# Reading mutations in a nanobody against a Vibrio Sel1 repeat protein

The target, a Sel1 repeat family protein from Vibrio: MKLMAVFFLFFIYSTSSFSKELFAMENETEVRLCNNYKDIHHCFTGNIESKSDKDRLGAIVVYLNNYEKLHKLYDYNEILLNLSEMTYKRNFNALILEASIYYQGFHVDRDVNKSVALLKKVPEGKYSAATYGLLGKIYLYILNSNDKNSKKNELYILAKQSFYNSHLMGEESSTRALAFIMLKYGAKDDFIEAGKLLEYLASKGNKEDMDSYEKYQGYSTKILDDVD

The starting binder, a 123-residue nanobody: EVQLVESGGGVVQPGRSLRLSCAASGFTIKYYIMHWVRQAPGKGLEWIGNIAPKGDTDYNPSLKSLVTISRDDSTNTLYLQMNSLRAEDTAIYYCARTNFLRFLFGLDGIDSWGKGTLVTVSS

The site is largely helical. In the starting model, the binder's CDR1 loop lies against target Y67, E68 and H71, CDR2 meets the target loop from F106 to D109, and CDR3 reaches the helical surface around target L64, L97 and Q104. Numbering is sequential along each chain and follows no antibody scheme.

All structures and effects on binding here are computational predictions, not measurements.

## Trial 1: P53Y

Problem: What happens when a CDR2 proline becomes a large aromatic residue?

Solution: Predicted binding is improved. Binder P53 rests against target F106 and H107, while tyrosine also reaches Q104 and G105, probably because its broad ring covers more surface. The pose shifts, and binder Y31 loses its hydrogen bonds as the backbone of binder F103 gains one to target K137. This variant becomes the template, the running best on which further mutations are made.

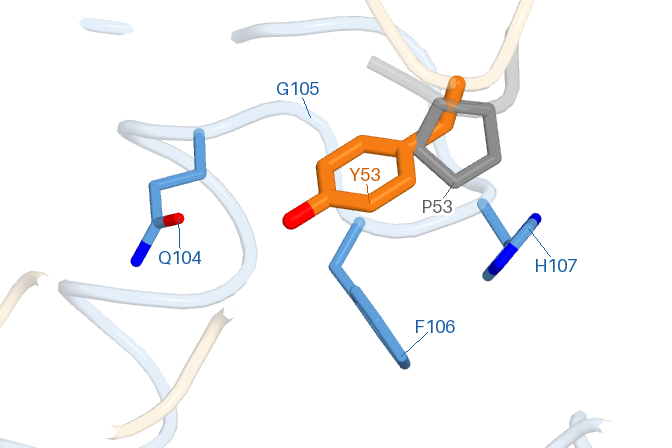
P53Y beside target Q104, G105, F106 and H107, with the old side chain gray, the new one orange and target residues blue. The close-ups each come from a single predicted structure, whose polar contacts are dashed; the description keeps to bonds found in a majority of the models.

## Trial 2: F103L

Problem: Can leucine stand in for phenylalanine at this CDR3 position?

Solution: Predicted affinity decreases sharply. In the template, binder F103 lies against target Y103, Q104 and K137, with a backbone hydrogen bond to K137. The leucine variant cannot be placed reliably, so its contacts are unknown. Hydrophobicity alone seems insufficient, and the ring's size or flatness may matter. F103 stays.

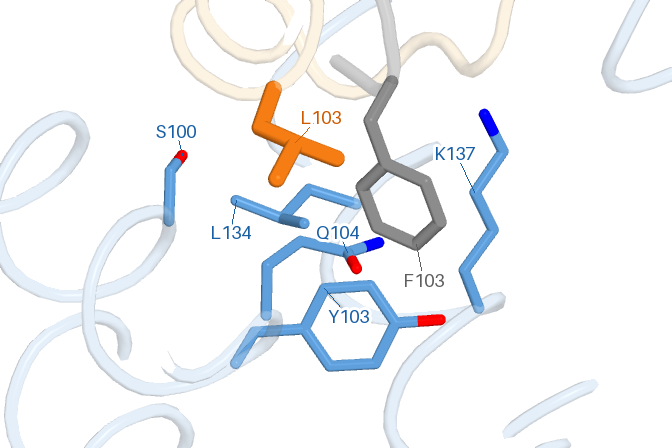
F103L with target S100, Y103, Q104, L134 and K137.

## Trial 3: F100N

Problem: How does a small polar amide fare in place of another CDR3 phenylalanine?

Solution: Computed binding goes down steeply. Binder F100 nestles among target L64, L97, S100, I101, Q104 and F106, and its backbone hydrogen-bonds to Q104. The variant yields no dependable pose, but asparagine is plausibly too small and polar for this mostly hydrophobic pocket. The template keeps F100.

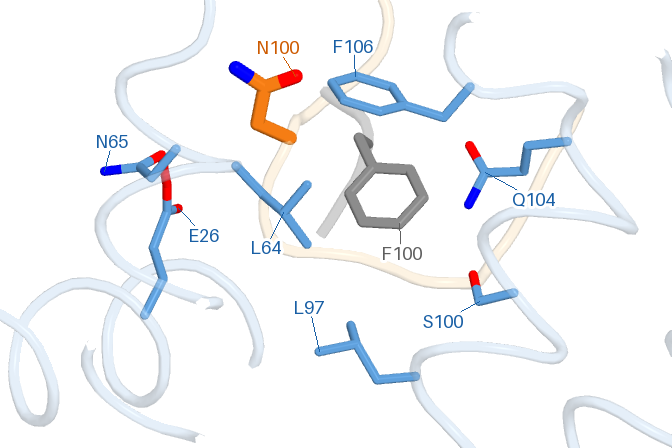
F100N laid onto the template's pose, with target E26, L64, N65, L97, S100, Q104 and F106.

## Trial 4: D108E

Problem: Does it matter if an acidic CDR3 side chain grows by one carbon?

Solution: The predicted effect is positive. Binder D108 hydrogen-bonds to target T15, whereas glutamate leans on target S16. As the pose moves, binder Y31 and Y32 gain hydrogen bonds to target H71 and E68, respectively, though the bond to target K137 goes. The charge is the same, so the benefit may come from this wider rearrangement. D108E is carried forward.

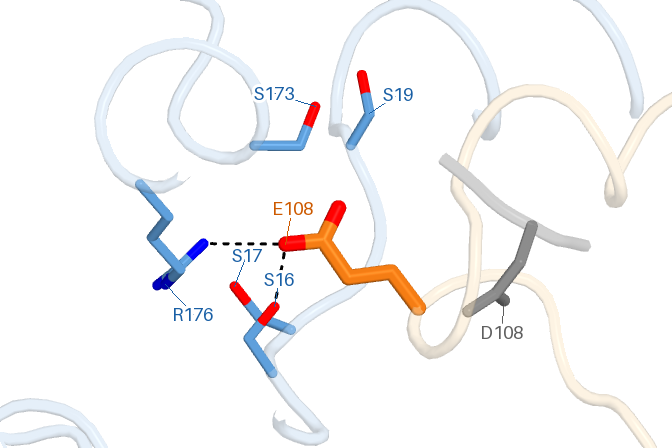
D108E with the old binder laid onto the new pose, near target S16, S17, S19, S173 and R176.

## Trial 5: N99S

Problem: What follows from shortening a CDR3 asparagine to serine?

Solution: The variant is less likely to bind, by the model. Binder N99 only grazes target E26 and N65, and serine holds no lasting contact. Such light contacts explain little. The cost may be indirect, since the binder shifts and its Y32 loses the hydrogen bond to target E68. N99 is retained.

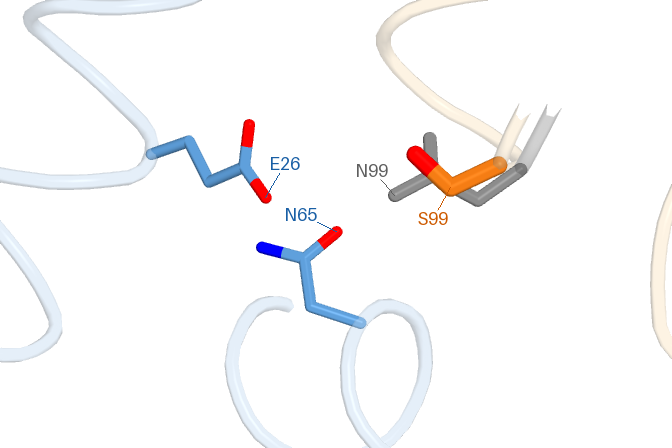
N99S with target E26 and N65.

## Trial 6: A52L

Problem: What does extra hydrophobic bulk do at this CDR2 alanine?

Solution: Predicted affinity increases. Binder A52 scarcely reaches target Q104, but leucine presses against both Q104 and R110. In the adjusted pose, binder Y53 also settles against target Q104. Leucine probably fills spare room beside the carbon-rich stems of these polar side chains. A52L joins the template.

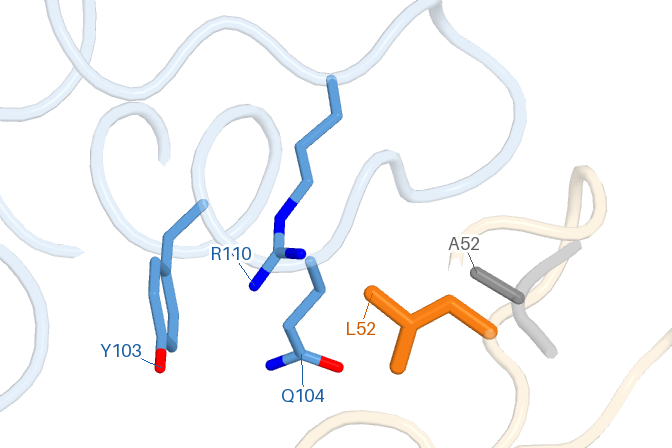
A52L with target Y103, Q104 and R110.

## Trial 7: L107V

Problem: How does the shorter valine compare with leucine in CDR3?

Solution: Predicted binding is essentially unchanged. Binder L107 has no consistent partner, while valine touches target S14. Elsewhere, binder D58 gains contact with target Y141 and binder F105 leaves target F18. These exchanges appear to be minor or to cancel, and the template stands.

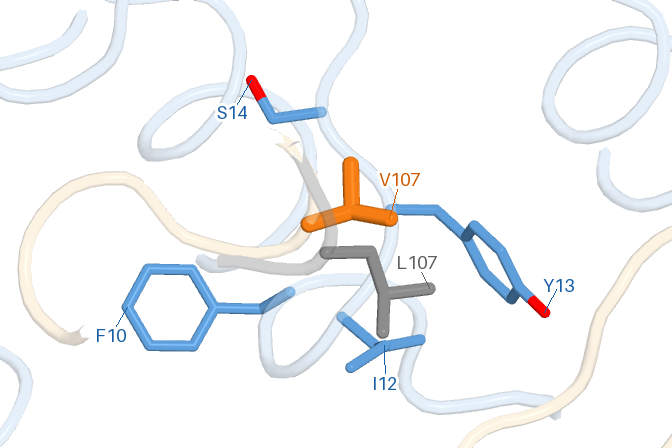
L107V with target F10, I12, Y13 and S14.

## Trial 8: D58Y

Problem: What if a CDR2 aspartate trades its charge for an aromatic ring?

Solution: The predicted effect is strongly negative. Binder D58 forms a salt bridge with target R110. Tyrosine hydrogen-bonds to that arginine and touches target Y141, but cannot pair with its charge. The pose also shifts, breaking backbone hydrogen bonds from binder framework G42 and G44 to target K207 and D211. The new packing apparently cannot repay these losses, so D58 stays.

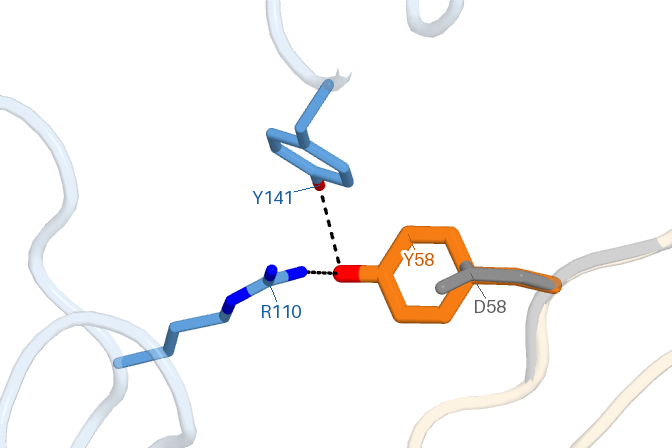
D58Y with the old binder laid onto the new pose, beside target R110 and Y141.

## Trial 9: L107F

Problem: Does a larger, aromatic residue at CDR3 position 107 change the picture?

Solution: Computed binding stays about level. Where leucine has no regular contact, phenylalanine just brushes target E208, and a shift brings binder L104 against target L22. With valine also neutral, this position looks peripheral. The template keeps L107.

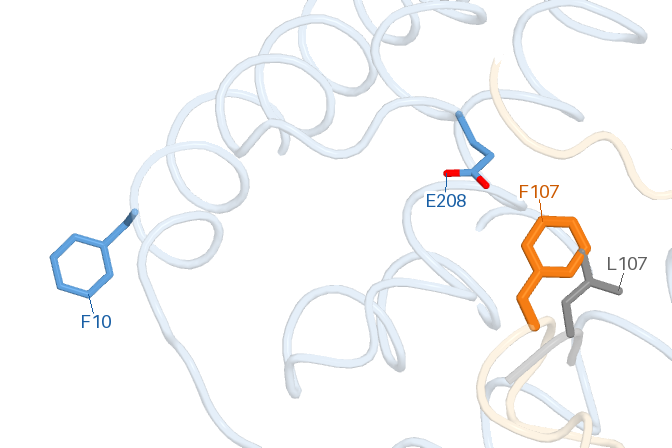
L107F with target F10 and E208.

## Trial 10: F100R

Problem: How does a long, positively charged side chain fare at CDR3 position 100?

Solution: Predicted binding is greatly reduced. Arginine gives up the phenylalanine's pocket contacts and hydrogen-bonds to target N27 instead. The binder moves, and its Y53 loses hold of target Q104. Together with F100N, this suggests that the pocket needs nonpolar bulk, which neither substitute offers. F100 remains.

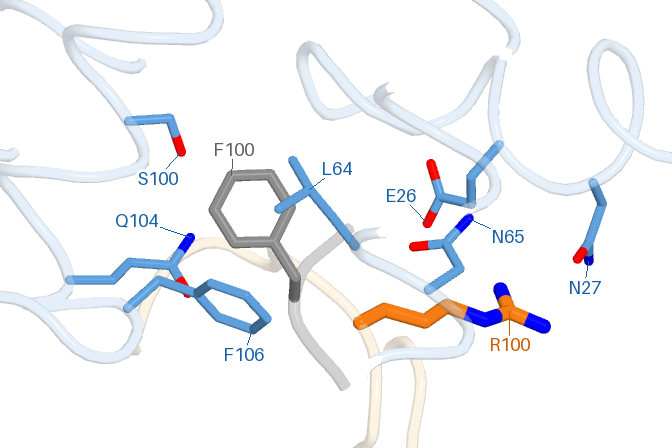
F100R with target E26, N27, L64, N65, S100, Q104 and F106.

## Trial 11: F27Y

Problem: What comes of adding a hydroxyl to a CDR1 phenylalanine?

Solution: The predicted effect is roughly neutral. Although the pose shifts, either ring only skims target E68, and the hydroxyl gains no hydrogen bond to the target. The mutation is not kept.

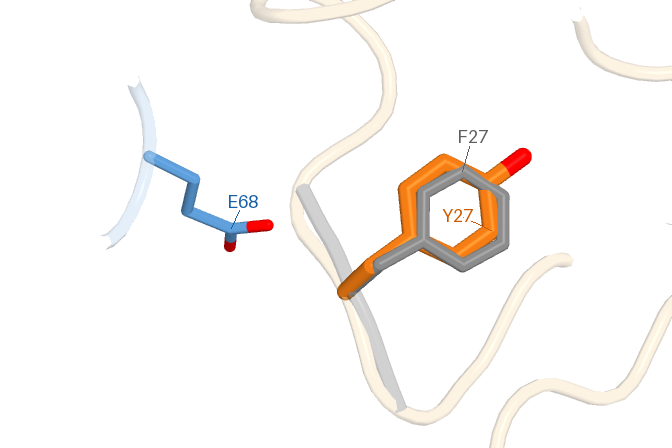
F27Y with target E68.

## Trial 12: Y53E

Problem: What happens when glutamate replaces the CDR2 tyrosine?

Solution: By the model, this variant is far less likely to bind. Binder Y53 hydrogen-bonds to target Q104 and lies against Q104, F106 and H107. Glutamate keeps only the contact with target F106. Like proline, it lacks a broad aromatic face, which may explain why both rank below tyrosine. Y53 stays.

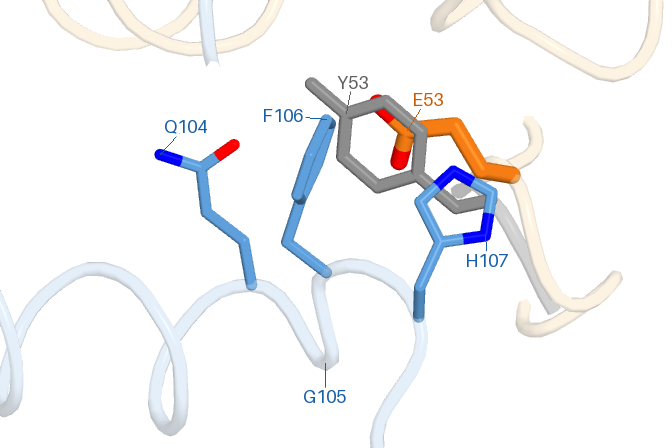
Y53E with target Q104, G105, F106 and H107.

## Trial 13: L52D

Problem: How does a short acid compare with leucine at CDR2 position 52?

Solution: Predicted affinity decreases substantially. Leucine's packing against target Q104 and R110 vanishes, and aspartate finds no stable partner, even in the arginine. The pose changes, and hydrogen bonds to target E68, K207 and D211 are lost. Considering alanine too, the position seems to reward hydrophobic reach. L52 is retained.

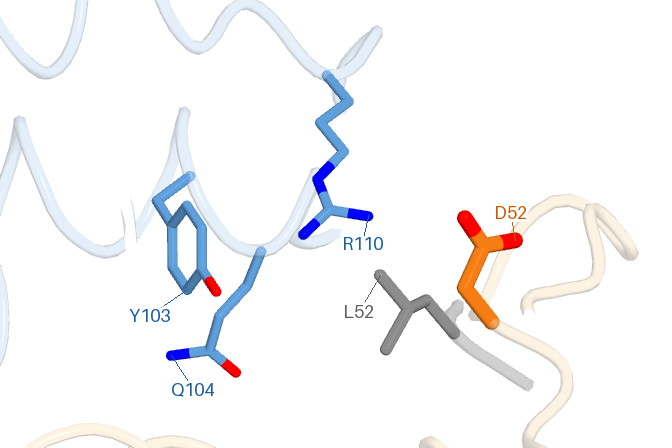
L52D with target Y103, Q104 and R110.

## Trial 14: E108A

Problem: What if the CDR3 glutamate is trimmed to alanine?

Solution: Predicted affinity is about the same. In the current template, binder E108 rests on target T15, while alanine makes no persistent contact. The earlier gain from D108E may therefore owe more to removing aspartate than to any contact glutamate makes. The template keeps E108.

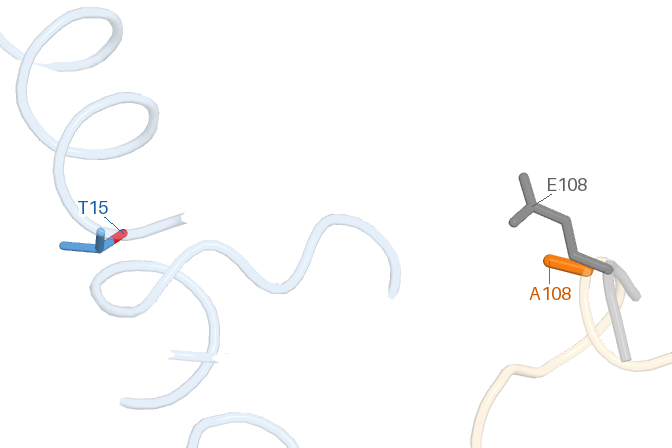
E108A with target T15.

## The final design: A52L + P53Y + D108E

The best design is the template in place since trial 6. Its predicted binding is far better than the start's, and its interface is modelled with confidence.

Its sequence: EVQLVESGGGVVQPGRSLRLSCAASGFTIKYYIMHWVRQAPGKGLEWIGNILYKGDTDYNPSLKSLVTISRDDSTNTLYLQMNSLRAEDTAIYYCARTNFLRFLFGLEGIDSWGKGTLVTVSS

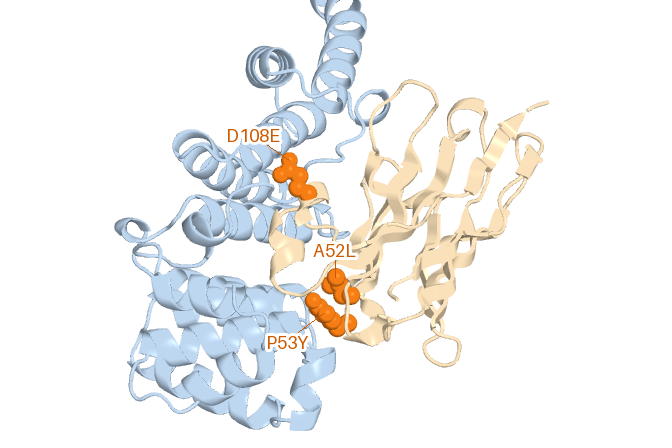
The final complex, with the target pale blue, the binder pale orange and the side chains of A52L + P53Y + D108E as orange spheres.

## What this target wants from a binder

The predictions favor two phenylalanines in the binder's CDR3: F100 in the pocket lined by target L64, L97, I101 and F106, and F103 against target Y103 and Q104. In CDR2, they favor hydrophobic bulk at 52 against target Q104 and R110, an aromatic at 53 along target Q104, F106 and H107, and an acid at 58 to pair with target R110.

Around this core, the binder's CDR1 hydrogen-bonds to target E68 and H71, and its framework backbone to target K207, E208 and D211. Binder position 99 prefers asparagine to serine, while 27 and 107 tolerate the substitutions tried. At binder position 108, glutamate ranks above aspartate, and alanine does about as well as glutamate.

On the binder, the predictions argue against polar or charged residues at 100, acids at 52 or 53, leucine in place of the ring at 103, and trading the salt bridge at 58 for aromatic bulk.